# Fitting a minibinder to a DUF493 protein, side chain by side chain

A methionine at the very end of the chain marked the binding site on this target, a bacterial DUF493 domain-containing protein. It sat in a strand, at a site that also took in loops and part of a helix.

Target sequence: MNIDPFPKPFSCKEKPSIQYPCSWTYKVIGLNENALRQAIKTVTGDRNLLITRSHTSSGGKYCSLNVELVVEDDETRLKFYQHLKNHAAVKVVM

Starting minibinder, 89 residues: SSKKIERILDNLYEAHRYMKRYGGSEGSNFVDKIMKDLGEDKVLDAMIKANGGKALDYTTQLKTILKMIDVSKLSPENKIKYDVVKKLL

Structure prediction before any mutation:
Amino acid sequence: MNIDPFPKPFSCKEKPSIQYPCSWTYKVIGLNENALRQAIKTVTGDRNLLITRSHTSSGGKYCSLNVELVVEDDETRLKFYQHLKNHAAVKVVM
Amino acid sequence: SSKKIERILDNLYEAHRYMKRYGGSEGSNFVDKIMKDLGEDKVLDAMIKANGGKALDYTTQLKTILKMIDVSKLSPENKIKYDVVKKLL
Repeated sequence: MNIDPFPKPFSCKEKPSIQYPCSWTYKVIGLNENALRQAIKTVTGDRNLLITRSHTSSGGKYCSLNVELVVEDDETRLKFYQHLKNHAAVKVVM
Repeated sequence: SSKKIERILDNLYEAHRYMKRYGGSEGSNFVDKIMKDLGEDKVLDAMIKANGGKALDYTTQLKTILKMIDVSKLSPENKIKYDVVKKLL
């Protein structure tokens, strides 16, 4: 007798697959904004990007940037995530 | 409050489901909401400390958040949600 405690699940019907190409946004967090910007350029190369500052954390300790670009498929989207996550300047990718 | 903790647990559940289905960053909106509830610097400090200063994989980020919840103060309803999330992660 298991009751699902989450009565309005995010995908009550299975959410459709991501339709590519699409605009995708990564949130990239680190200690130094210039280093984050360089990391983003290294990972994304010649791609057209929109980089905006996210709101600053309440303590001001972390820099947060939103990185928006068009991705063509799952492989490309996940590749950028993994490369951002693995860059030394990047402490958190969301 | 009990309502705040419920919201955190709901967002952890959705972040996990979305990440598992789409493979990563798609759950970030739910984590953003959690950080607003718990304190952004507090959550980020915990995440970074948990992985020795290197970026965490997403599952470990969610586990770190779950550990920040004081289990001894959960309502019966929130304890059920907590246990479900703990099993999923």

Every structure and outcome here was computed, and none was measured in an experiment. Each step mutated the parent sequence, meaning the best binder so far.

## Helix 1 and the target's N-terminal loop

In step 1, the Y13Q+G23Y variant was predicted to bind about as well as the parent sequence. Binder Tyr13 had rested against target Phe6, whereas glutamine found no lasting partner. The tyrosine replacing the binder's loop residue Gly23 only grazed target Trp24 and Arg77. The binder shifted, trading contacts elsewhere, and neither mutation was kept.

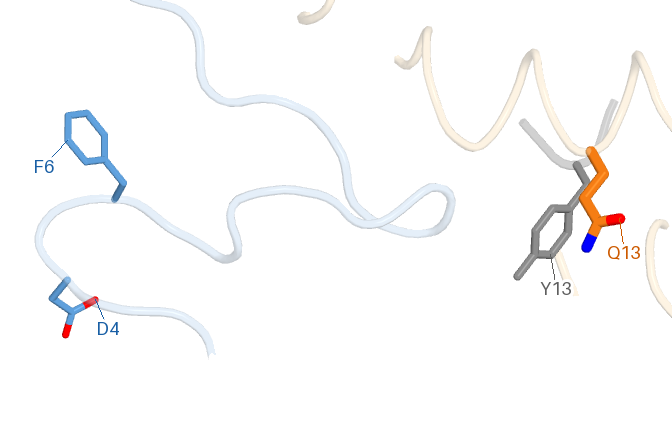
Y13Q near target Asp4 and Phe6, with the old side chain gray, the new one orange and target residues blue. Throughout, dashed lines are the polar contacts of just the one model drawn; the description keeps to bonds found in a majority of the models.

With L9S, step 2, the binder was expected to bind about as tightly, and the parent stayed. Binder Leu9 had merely brushed target Phe6, so the small, polar serine probably had little to lose there.

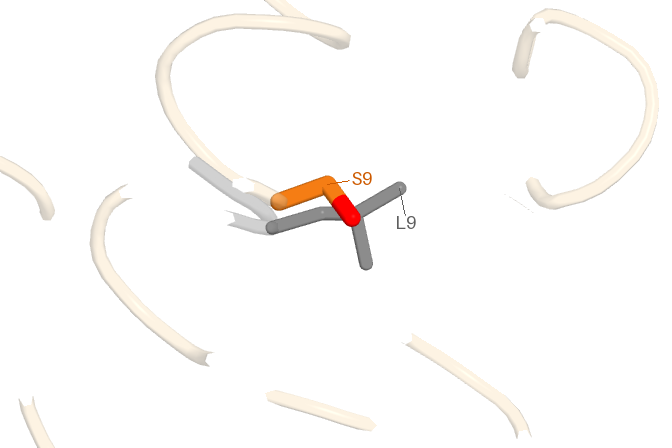
L9S, with the old binder laid onto the new pose.

Step 3, D10P+E14K, left the predicted interaction much as it was and was not retained. Proline, though often awkward in a helix, preserved binder Asp10's contact with target Phe6. Lysine gave up the packing of binder Glu14 against target Phe10, suggesting that this contact was dispensable.

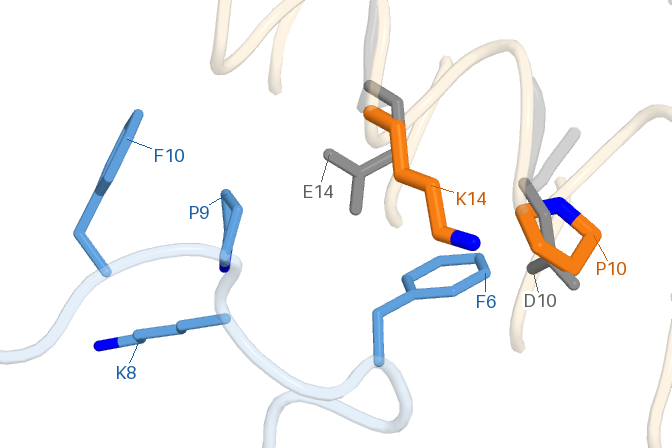
D10P+E14K beside target Phe6, Lys8, Pro9 and Phe10.

The D10M variant of step 4 was modelled as roughly equal to the parent, which remained. Methionine offered a nonpolar surface to target Phe6 and also reached target Pro7. Binder Asp41 meanwhile lost its hydrogen bonds to the target.

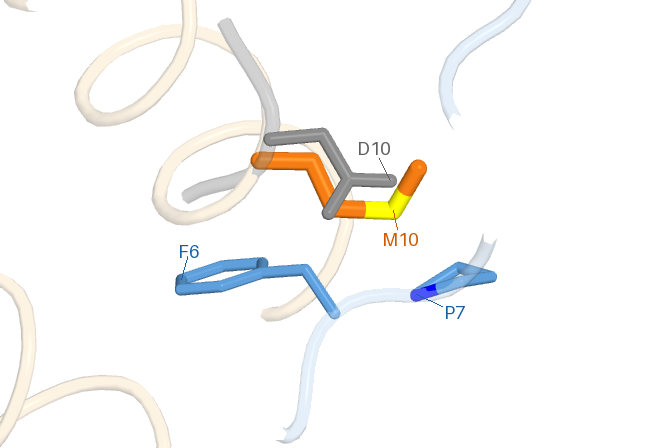
D10M with target Phe6 and Pro7.

## The target's strands and their flanking loops

With S28A in helix 2, step 5, binding was expected to stay about the same, so serine remained. Both side chains lay against target Met94, which suggested that the hydroxyl added little beside this hydrophobic partner.

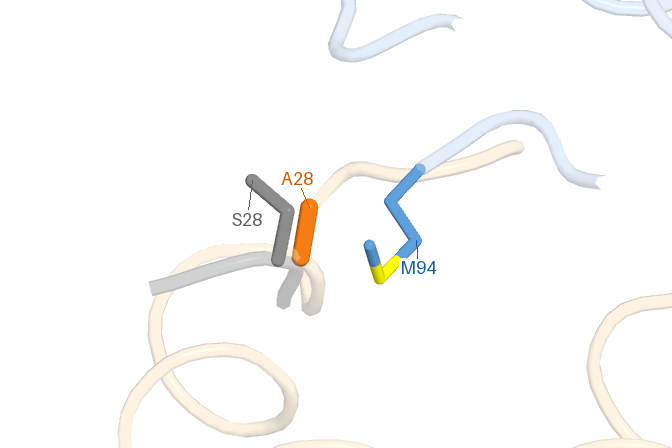
S28A beside target Met94.

Step 6, D41E+D57S, strengthened the predicted interaction, and both mutations entered the parent sequence. In helix 3, binder Asp41 had hydrogen-bonded to target Ser57 and the backbone of target Gly59. The longer glutamate instead lay against target Lys61, a plausible partner for an acidic side chain. Binder loop position 57 only skimmed target Tyr81 and Lys85, before and after. The contacts changed more at position 41, but neither mutation was tested alone.

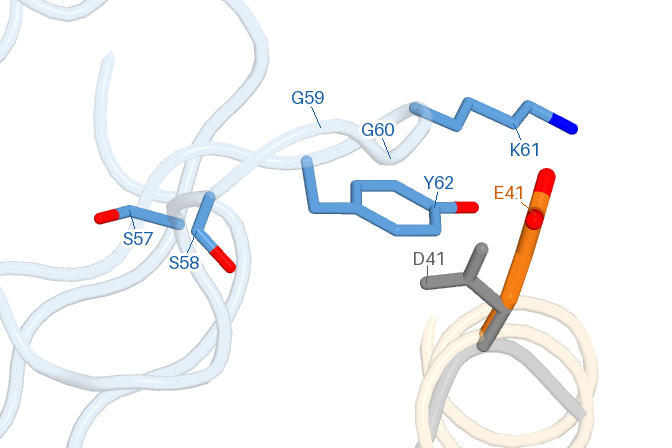
D41E along the target loop from Ser57 to Tyr62.

In step 7, the R21A+E41D variant was predicted to bind less tightly than the new parent and was dropped. In helix 1, binder Arg21 had leaned on target Lys15, while alanine met target Pro16. Shortening binder Glu41 removed its contact with target Lys61, and the binder moved. This fitted a preference for glutamate, although R21A could also have been responsible.

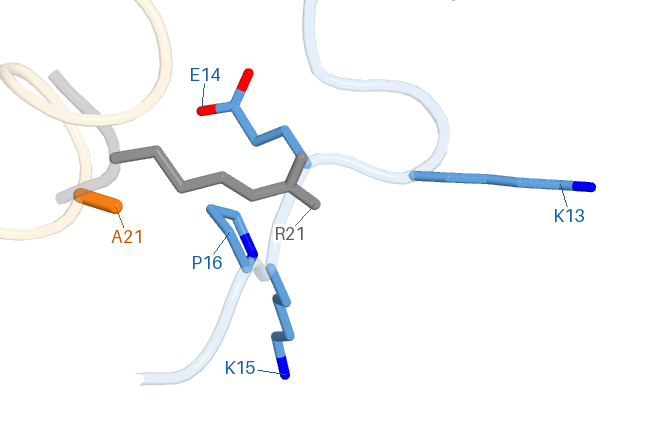
R21A near target Lys13, Glu14, Lys15 and Pro16.

With L9M in helix 1, step 8, the binder was expected to bind less tightly, so leucine stayed. Methionine lost leucine's faint contact with target Phe6, the pose changed, and binder Asp10 and Tyr13 also left that ring. The direct contacts at position 9 did not explain why serine had been tolerated in the earlier parent while methionine was costly here.

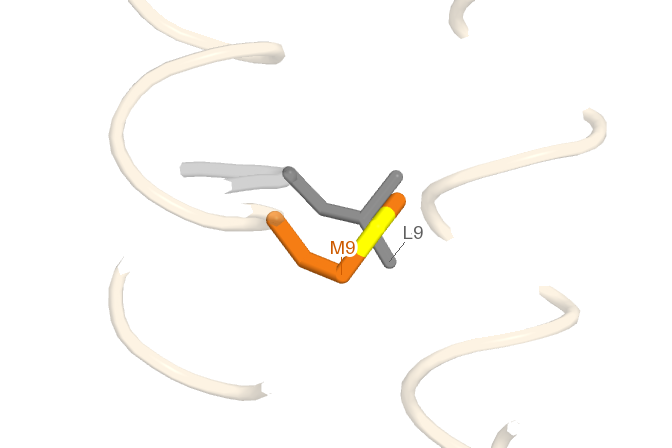
L9M, with the earlier binder superimposed on the new pose.

Step 9, R17V+D32W, weakened the modelled interaction and was discarded. Binder Arg17, in helix 1, had scarcely reached target Cys12, and valine made no stable contact. In helix 2, binder Asp32's salt bridge to target Lys27 gave way to tryptophan packing against target His55. The bulky ring may have fitted poorly, or the branched valine may have strained its helix; this step could not separate the two.

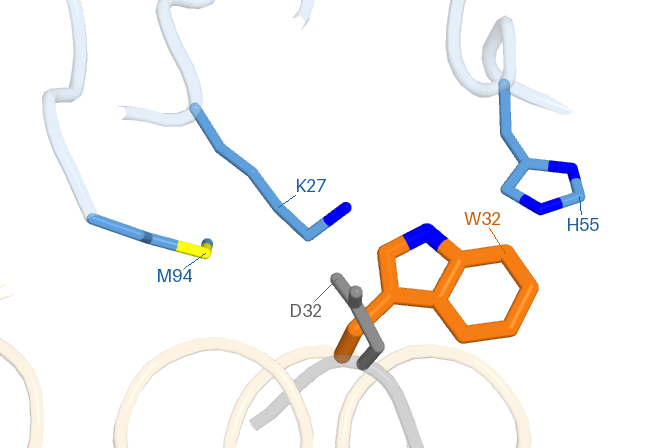
D32W among target Lys27, His55 and Met94.

The D45F variant of step 10 was predicted to bind far less tightly and was rejected. From helix 3, binder Asp45 had formed a salt bridge with target Lys61 and had both hydrogen-bonded to and packed against target Tyr62. Phenylalanine could supply neither polar bond, a likely reason for the drop. The variant could not be placed reliably on the target, so its own contacts remained unknown.

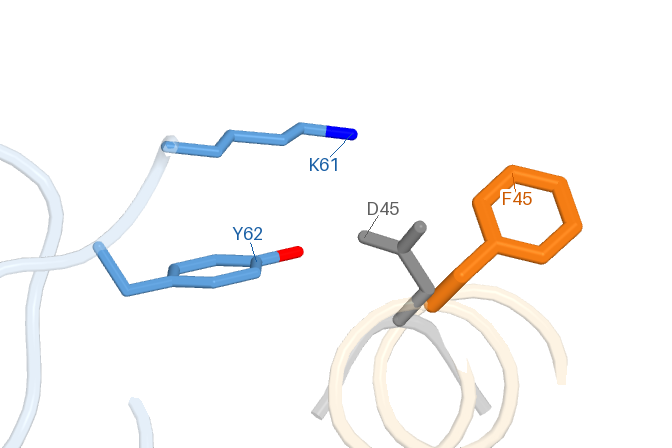
D45F laid onto the earlier design's pose, with target Lys61 and Tyr62.

With G27F, step 11, the binder was expected to bind more tightly, and this became the parent sequence. Binder Gly27, in helix 2, had made no consistent contact, whereas phenylalanine settled against target Met94. Covering more of that hydrophobic side chain probably supplied the gain, even as binder Asp10 and Tyr22 lost contacts elsewhere.

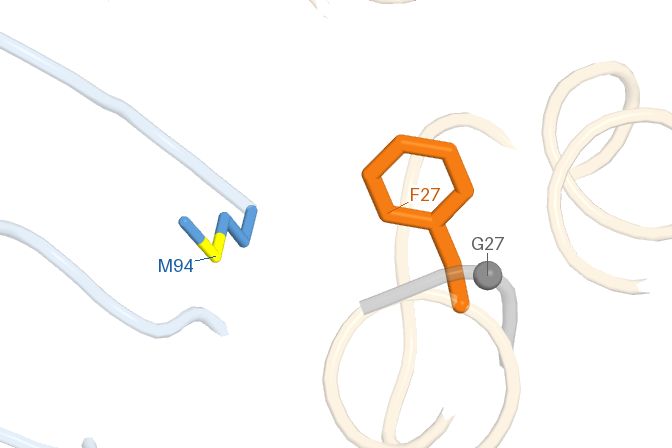
G27F beside target Met94.

Step 12, D32M, left the computed interaction essentially alone, and aspartate stayed. Methionine gave up the salt bridge to target Lys27 but packed against both that lysine and target His55. Charge therefore seemed optional at binder position 32, perhaps provided that contact with the lysine survived, as it had not with tryptophan.

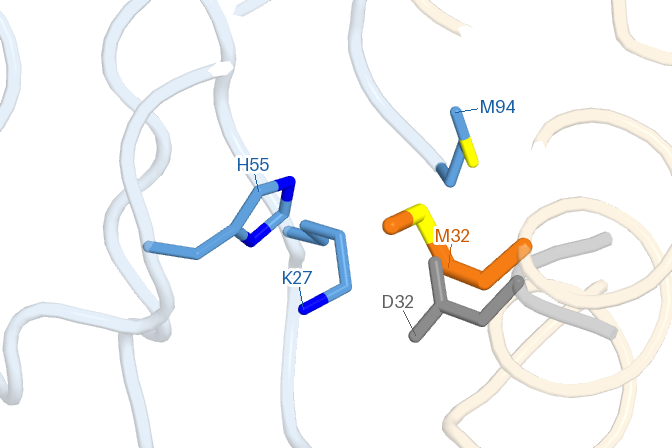
D32M among target Lys27, His55 and Met94.

## Helix 5 and the loop after helix 1

In step 13, the K81W variant was predicted to bind much less tightly than the parent and was set aside. Binder Lys81, in helix 5, had lain against target Pro5 and Phe6, presumably through its flexible hydrocarbon stem. Tryptophan held neither, the binder shifted, and its Phe27 and Ser28 came away from target Met94. The rigid ring may have been too large, disturbing the wider interface.

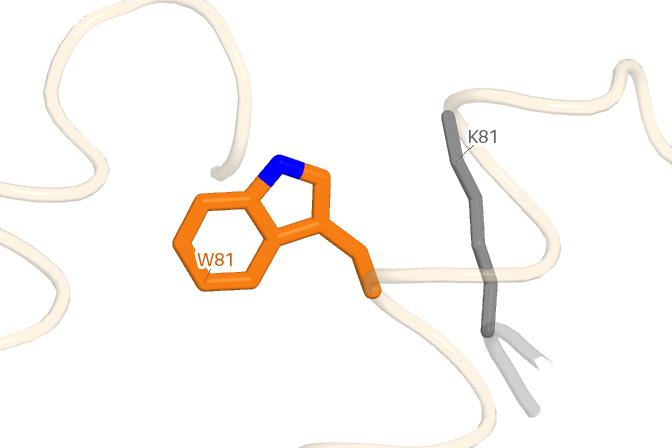
K81W, with the old binder overlaid on the new pose.

With Y22M, step 14, the binder was expected to hold about as tightly, and tyrosine was retained. Either residue at this loop position nestled against target Leu78 and Tyr81, so nonpolar surface seemed sufficient without a ring.

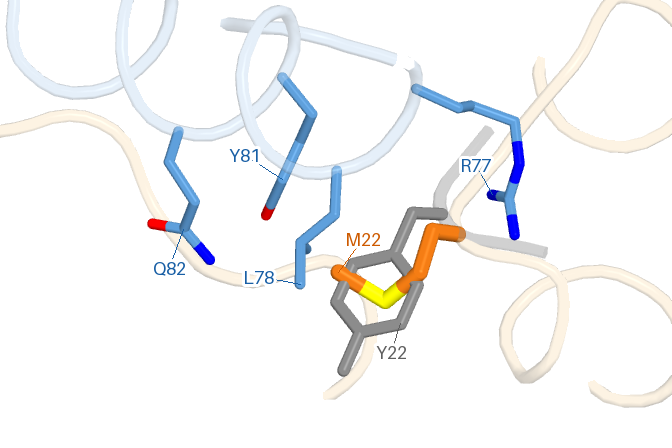
Y22M near target Arg77, Leu78, Tyr81 and Gln82.

## The binder's middle helices and adjoining loop

Step 15, L44I, made little difference to the predicted interaction and was not adopted. In helix 3, isoleucine met target Ile29 and Tyr62 just as leucine had, suggesting that this patch accepted either branching pattern.

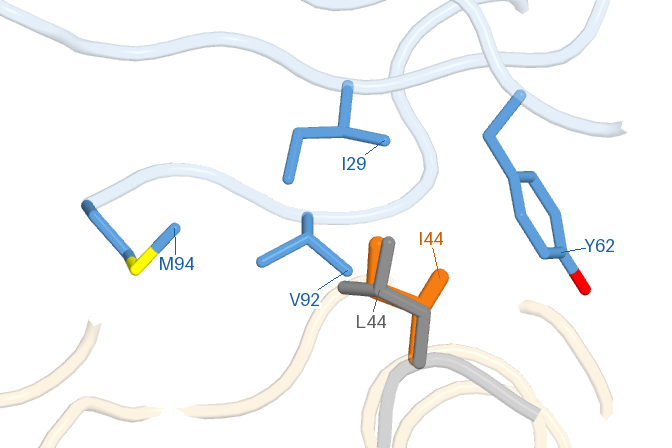
L44I with target Ile29, Tyr62, Val92 and Met94.

The L56P variant of step 16 was predicted to bind more tightly and became the parent sequence. Binder Leu56, in a loop, had only glanced off target Tyr81, Lys85 and Lys91. Proline sat against target Val92, and binder Ile48 replaced binder Met47 on that same valine. The compact ring may have improved the hydrophobic fit while stiffening the loop.

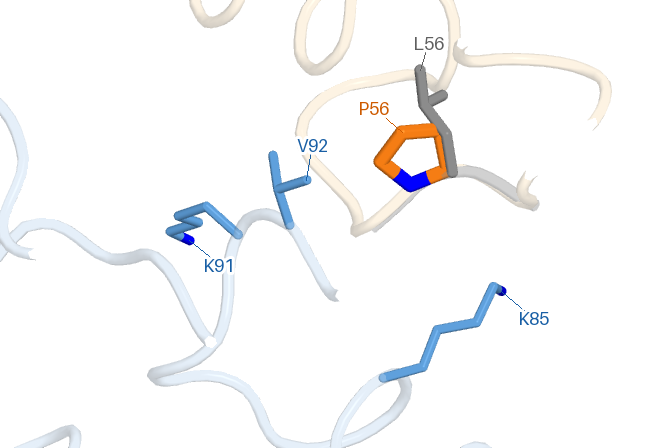
L56P near target Lys85, Lys91 and Val92.

With E26M in helix 2, step 17, binding was expected to be about unchanged, and the parent stood. Binder Glu26 had formed a salt bridge with target Arg77 in the starting design, but by now it had no persistent target partner, and methionine found none either.

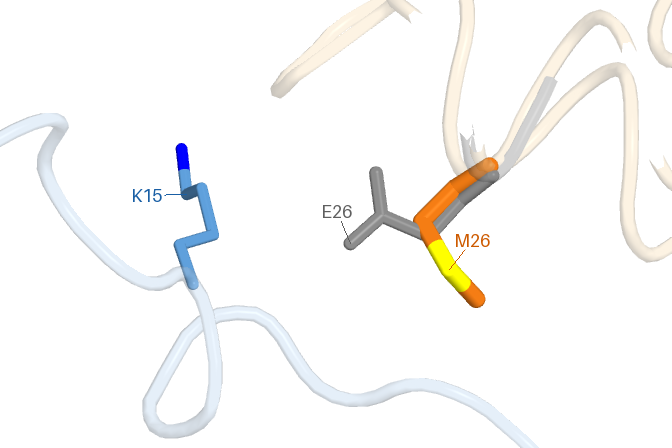
E26M with target Lys15.

## The interface as a whole

The best design carried G27F+D41E+L56P+D57S and was predicted to bind far more tightly than the start, with a confidently modelled interface.

Final sequence: SSKKIERILDNLYEAHRYMKRYGGSEFSNFVDKIMKDLGEEKVLDAMIKANGGKAPSYTTQLKTILKMIDVSKLSPENKIKYDVVKKLL

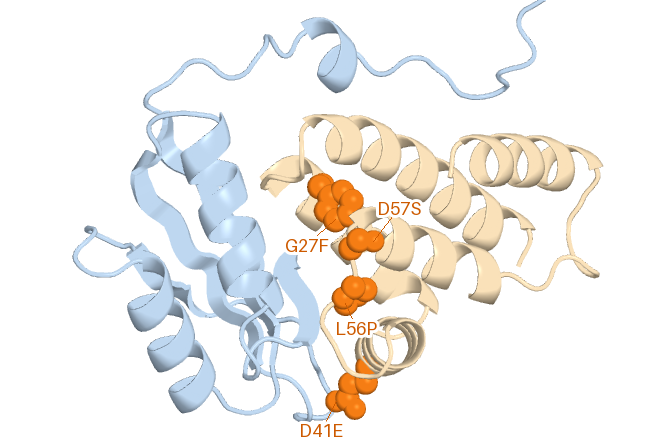
The final complex, with the target pale blue, the binder pale orange and the side chains that differ from the start as orange spheres.

The predictions favored hydrophobic cover for the target's strands: binder Phe27, Val31 and Met35 on target Met94, leucine or isoleucine at binder position 44 on target Ile29, and binder Ile48 and Pro56 on target Val92. Facing target Lys61 and Tyr62, they favored acidic residues, most clearly binder Asp45 and probably Glu41, whose gain came jointly with D57S. Binder Lys81 and its aliphatic neighbors in helix 5 covered target Pro5 and Phe6.

The models tolerated several swaps, including methionine at binder positions 10, 22, 26 and 32. They argued against methionine at position 9, the pairs R21A+E41D and R17V+D32W, and above all phenylalanine at 45 or tryptophan at 81. Added aromatic bulk was favored where it replaced a glycine beside a hydrophobic target residue, and disfavored where it displaced those two well-engaged charged side chains.